Substitutions in a nanobody designed against the ATP synthase epsilon chain

The target was the ATP synthase epsilon chain from Candidatus Pelagibacterales.

Target sequence: MEENFNIEIISPEKVIFSNKTKIVKIPSYEGDMSLLKDHISIIAFLRPGIVKVSDEEGSFQEFFVQDGIAEFFNNTLILLSSSIESKKDLSKEFLENLSQVTKDKLQEENITDEERYTLNHKLDAIKEINI

Starting nanobody, numbered sequentially rather than by an antibody scheme: QVQLVESGGGLVQVGGSLRLSCVVSGSVSNIKLYGWYRQAPGKRREMVADILALGSTAYAGSVKGRFTISRDNAKKTSYLQMNNVKPEDTGVYYCRLLYNGLYWGQGTQVTVSS

Nothing was measured in a lab, so every structure and outcome here is a computed prediction.

Variant 1 put L52W and A53Y into the starting design, the first reference, and was computed to be strongly unfavorable. In CDR2, Leu52 had rested against the target's Ile69, Glu71 and Leu80, while Ala53 touched target Phe73 and hydrogen-bonded through its backbone to Glu71. The variant could not be placed reliably, perhaps because two adjacent aromatics crowded the loop.

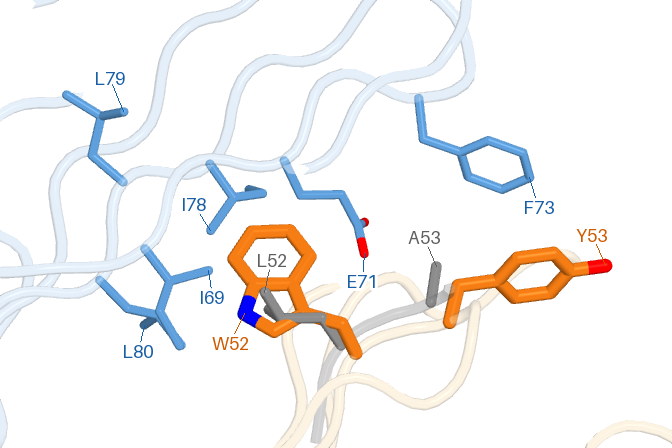
L52W and A53Y laid onto the earlier design's pose near target Ile69, Glu71, Phe73 and Leu80, with old side chains gray, new ones orange and target residues blue. Here and below, any dashes link polar atoms that lie close in one sampled model; a bond that most other predictions lack is treated as absent in the text.

Variant 2, A53N with S56W, was computed to be favorable and became the reference. Asn53 kept the backbone bond and added a side-chain hydrogen bond to the target's Glu71, an acid well suited to an amide donor. Ser56 had touched only target Ile43, whereas Trp56 also covered Phe45 and Ile69. Either the new bond or the broader hydrophobic cover could account for the gain.

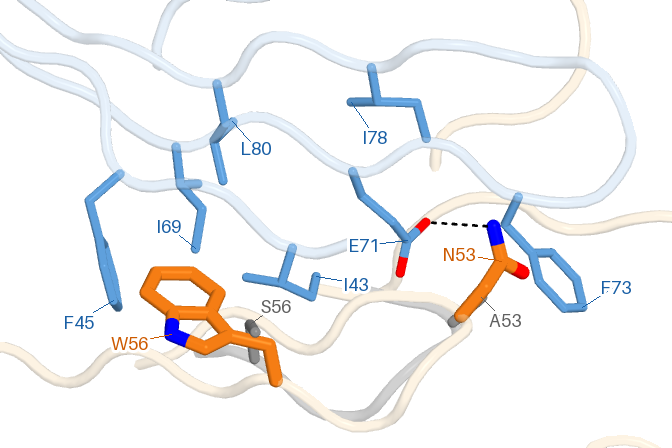
A53N and S56W beside target Ile43, Phe45, Ile69, Glu71 and Phe73.

For variant 3, L33V with L54F, the computed effect was strongly unfavorable. Leu33 in CDR1 had touched the target's Leu80. Leu54 in CDR2 had nestled among target Ser41, Ile43, Glu71 and Phe73, with a backbone hydrogen bond to Glu71. No dependable pose emerged, and a rigid ring may have fitted that niche poorly.

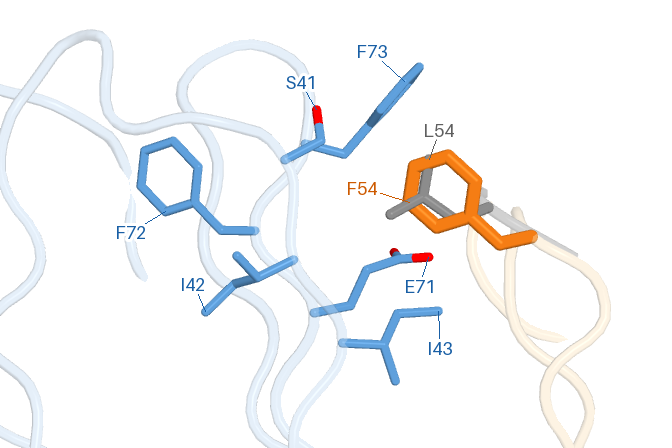
L54F among target Ser41, Ile43, Glu71 and Phe73.

Variant 4 paired L33I with L98F and was computed to be favorable, so it replaced the reference. Position 33 switched from the target's Leu80 to Ile78. In CDR3, Leu98 had touched target Ile10 and Ile78, while Phe98 lay across Glu8 and Ile10. The pair plausibly fitted these strands better, even though binder Lys32 lost a salt bridge to Glu8.

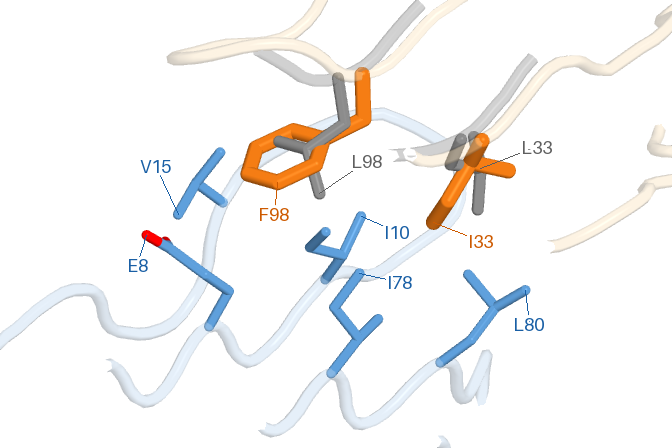
L98F and L33I near target Glu8, Ile10, Ile78 and Leu80.

A58V and F98Y, in variant 5, were computed to be favorable and were carried forward as the new reference. Ala58 in CDR2 had made no consistent contact, but Val58 reached the target's Ile69. Tyr98 kept the ring against target Glu8 and Ile10, touched Val15 and hydrogen-bonded to Glu8, and binder Lys32 regained its salt bridge. Tyrosine seemed to suit an acid set beside hydrophobic residues, though Val58 may have contributed too.

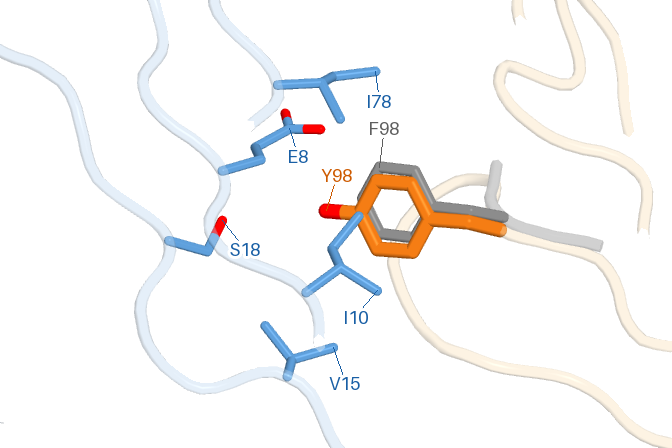
F98Y beside target Glu8, Ile10 and Val15.

Variant 6 carried R96A and Y98F, a combination computed to be highly unfavorable. Arg96 in CDR3 had hydrogen-bonded to the backbone of the target's Ser11 and Pro12, which an alanine side chain cannot do, and Phe98 lacked the hydroxyl for target Glu8. The complex had no trustworthy pose. Since Phe98 had served in an earlier reference, losing the arginine was the likelier cause.

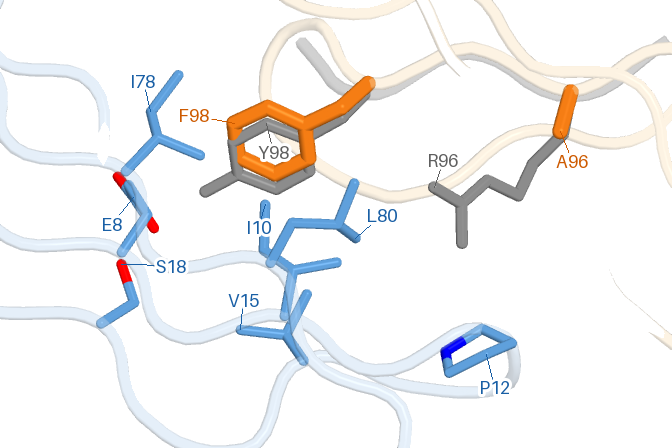
Y98F and R96A near target Glu8, Ile10 and Pro12.

In variant 7, Y98S and L102V were computed to be very unfavorable. Ser98 only grazed the target's Glu8 and Ile10, and Val102 in CDR3 hardly reached target Lys14 and Val15, where Leu102 had rested. Framework residues Arg45 and Trp104 also lost their respective salt bridge and contact with target Glu13. The shorter side chains apparently left this edge of the interface loose.

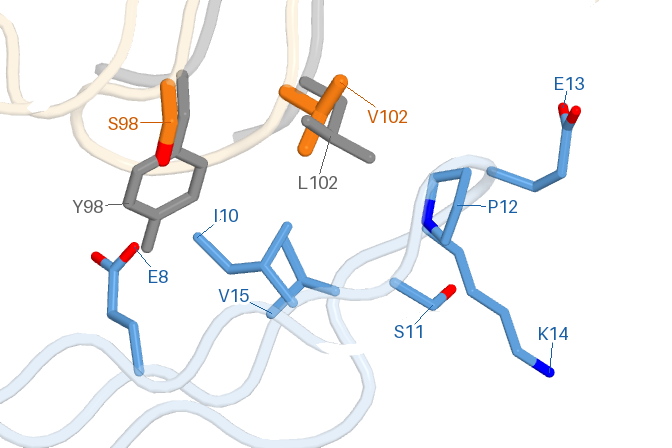
L102V and Y98S near target Glu8, Ile10, Lys14 and Val15.

Variant 8, L54T with Y98L, was computed to be strongly unfavorable. Threonine offered less hydrophobic surface to the target's Ile43 and Phe73, and leucine could not replace the tyrosine's hydrogen bond to target Glu8. With no reliable pose, these remained possible reasons only.

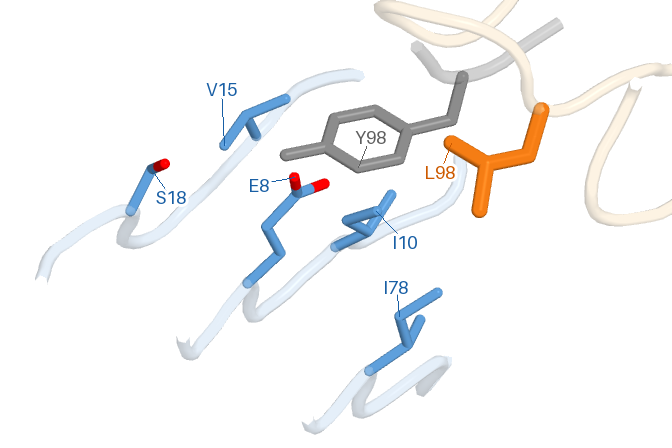
Y98L near target Glu8, Ile10 and Val15.

Y98L returned alongside N53S in variant 9, which was computed to be unfavorable. Ser53 still hydrogen-bonded to the target's Glu71 but nestled against it less. Leu98 touched target Ile10 and Ile78, giving up Glu8 and Val15, and binder Arg45 and Trp104 again left Glu13. The smaller loss than in variant 8 suggested that Thr54 was tolerated less well than Ser53.

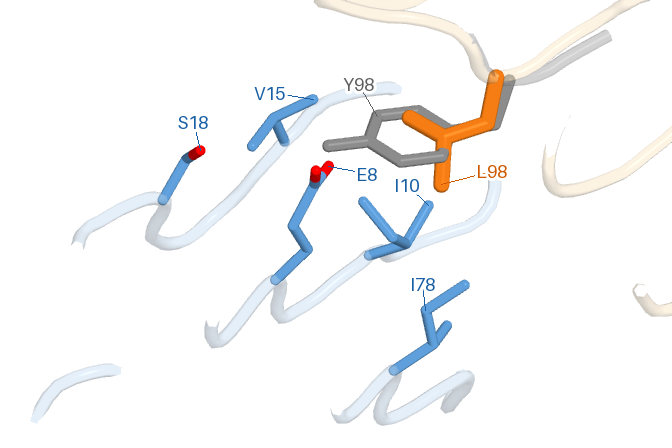
Y98L with target Glu8, Ile10, Val15 and Ile78.

The pairing of N53R and Y98D in variant 10 was computed to be sharply unfavorable. Arg53 formed a salt bridge with the target's Glu71 and a hydrogen bond to the backbone of Phe73. However, Asp98 put a negative charge next to target Glu8, and binder Arg45 and Trp104 lost Glu13. Repulsion and the missing ring probably outweighed anything the arginine offered.

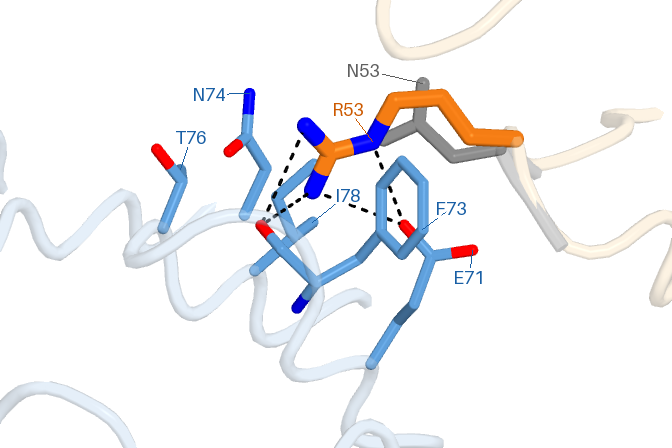
N53R beside target Glu71 and Phe73.

Variant 11 introduced L52Q and L102Y and was computed to be strongly unfavorable. Gln52 touched the target's Glu71, as Leu52 had. Tyr102 left target Val15 for Pro12 and Glu13, stayed by Lys14 and hydrogen-bonded to the Ser11 backbone. Meanwhile binder Ile33, Tyr37 and Arg45 lost target Ile78, Pro12 and Glu13, respectively, so the new ring may have displaced established contacts.

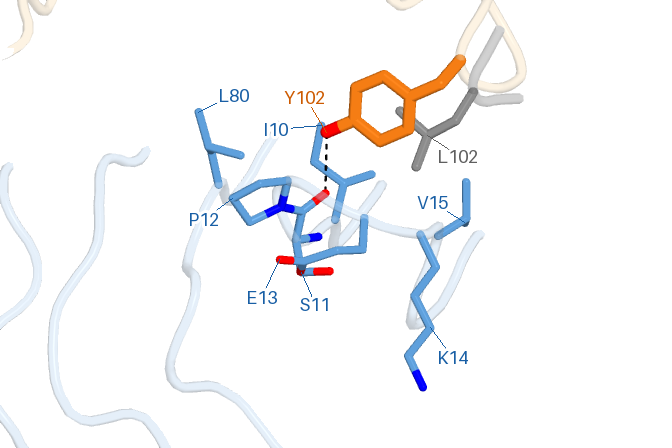
L102Y near target Ser11, Pro12, Glu13, Lys14 and Val15.

A large unfavorable effect was computed for variant 12, L54R with W56S. Arg54 hydrogen-bonded to the target's Ser41 but lost Ile43 and the backbone bond to Glu71. Ser56 merely brushed target Ile43 and Ile69, where Trp56 had covered Ile43 and Phe45. Binder Asn53 lost its bonds to Glu71 as well, suggesting that CDR2 needed hydrophobic support to hold its position.

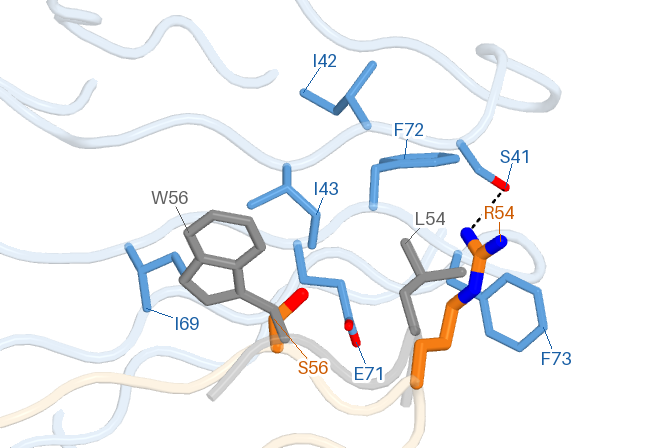
L54R and W56S near target Ser41, Ile43, Ile69, Glu71 and Phe73.

Variant 13, I33T with L52I, was computed to be unfavorable. Thr33 lost the contact with the target's Ile78, while Ile52 kept Glu71 and added Ile69. Binder Leu54 also slipped off target Ser41. The more polar residue at 33 was a plausible cause, though it was not tested alone.

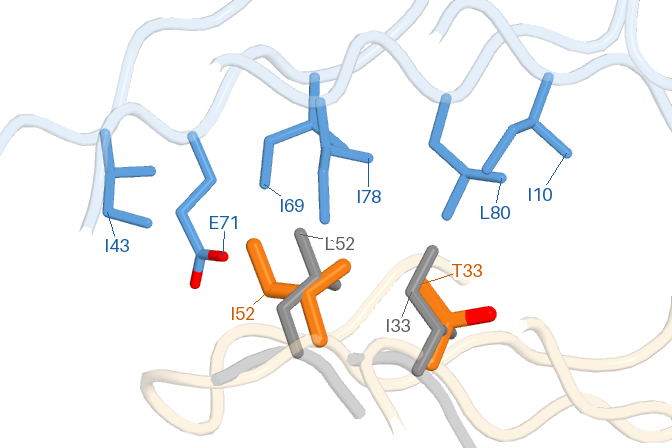
L52I and I33T near target Ile69, Glu71 and Ile78.

Together, K32L and N53A made variant 14, computed to be unfavorable. Leu32 in CDR1 still touched the target's Ile78 but could not form the lysine's salt bridge with Glu8. Ala53 kept the backbone bond to target Glu71 and lost the side-chain one. Both substitutions removed a partner for a target acid, which likely explained the decline.

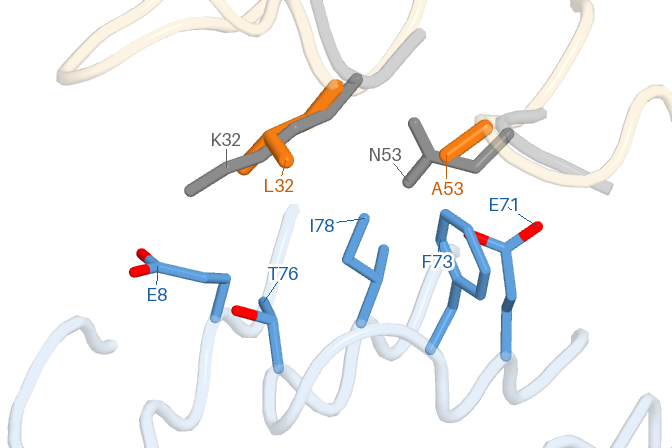
N53A and K32L near target Glu8, Glu71, Phe73 and Ile78.

Variant 15 combined L52R with N53V and was computed to be heavily unfavorable. Both original residues had lain against the target's Glu71, and no credible pose survived to show the new contacts. Arginine might have been expected to complement that acid, but it may have been too long here, and valine had no side-chain donor.

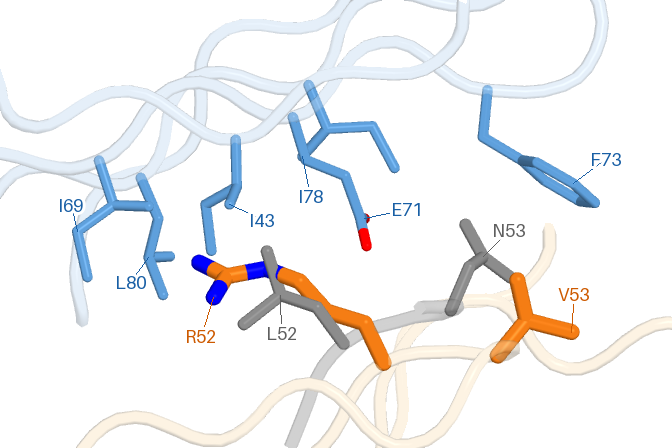
L52R and N53V near target Ile69, Glu71 and Phe73.

For Y98Q and L102M in variant 16, the computed result was strongly unfavorable. Gln98 kept a hydrogen bond to the target's Glu8 and contact with Ile10, but neither new residue touched Val15, and Met102 shifted toward Glu13. Binder Arg96 lost its bonds to the target backbone, and Trp104 left Glu13. A donor at 98 seemed insufficient to hold CDR3 when both side chains changed.

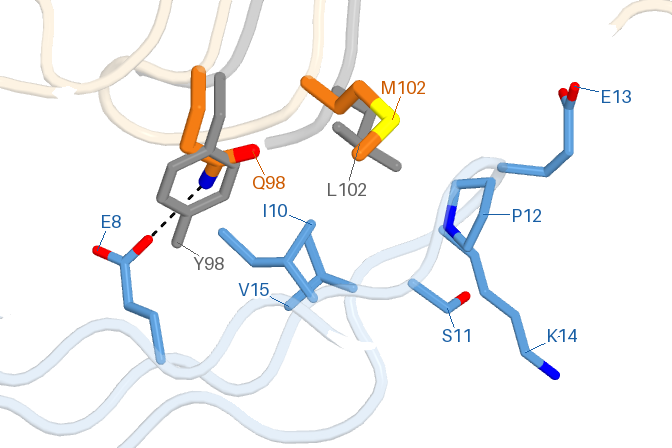
L102M and Y98Q near target Glu8, Ile10, Glu13, Lys14 and Val15.

Variant 17, I33V with R96L, was computed to be very unfavorable. Val33 preserved the contact with the target's Ile78, but Leu96 found no lasting partner in place of the arginine's bonds to the Ser11 and Pro12 backbone. Binder Arg45 also lost its salt bridge to target Glu13. As in variant 6, the evidence pointed toward position 96 without isolating it.

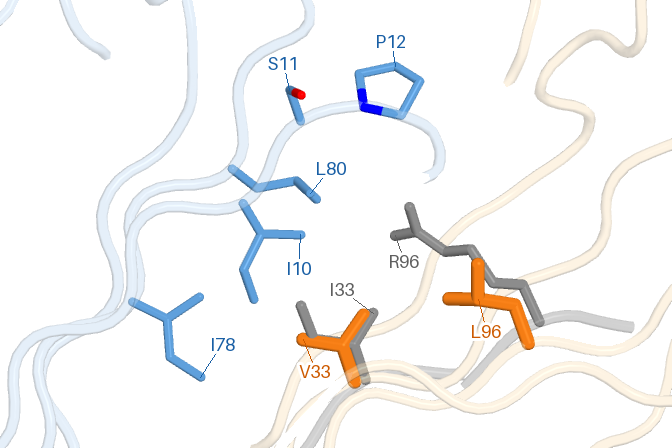
I33V and R96L near target Ser11, Pro12 and Ile78.

The best design overall was variant 5, carrying L33I, A53N, S56W, A58V and L98Y relative to the start. Its modelled interface was confident, and the combined change was computed to be strongly favorable.

Final sequence: QVQLVESGGGLVQVGGSLRLSCVVSGSVSNIKIYGWYRQAPGKRREMVADILNLGWTVYAGSVKGRFTISRDNAKKTSYLQMNNVKPEDTGVYYCRLYYNGLYWGQGTQVTVSS

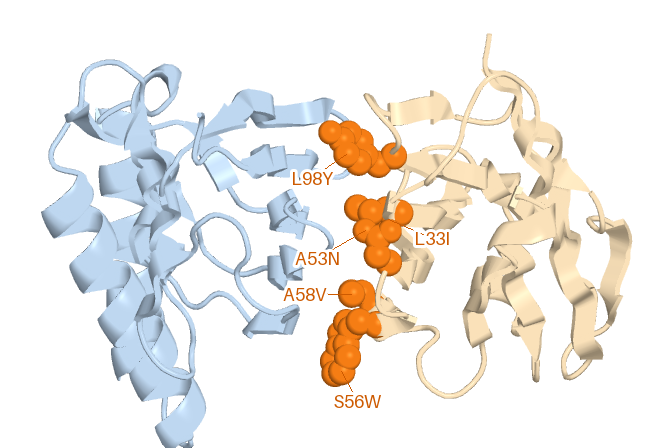
The whole final complex, with the target pale blue, the binder pale orange and side chains that differ from the start as orange spheres.

Because substitutions came in pairs, the preferences at single positions were inferences. In CDR2, the predictions favored hydrophobic cover for the target's Ile43, Phe45, Ile69 and Phe73, chiefly from binder Leu54, Trp56 and Val58, with Leu52 beside target Glu71 and Asn53 donating a hydrogen bond to it. In CDR1, they favored Ile33 against target Ile78 and a positive Lys32 facing Glu8.

In CDR3, they favored Arg96 bonding to the target's Ser11 and Pro12 backbone, Tyr98 supplying both a ring for Ile10 and a donor for Glu8, and Leu102 against Lys14 and Val15. Framework Tyr37, Arg45 and Trp104, never substituted, supported the target's Pro12 and Glu13. The predictions argued against bulky or charged replacements at binder position 52, replacing Leu54 or Leu102, shrinking Trp56, removing Arg96, and putting an acid or other nonaromatic side chain at 98.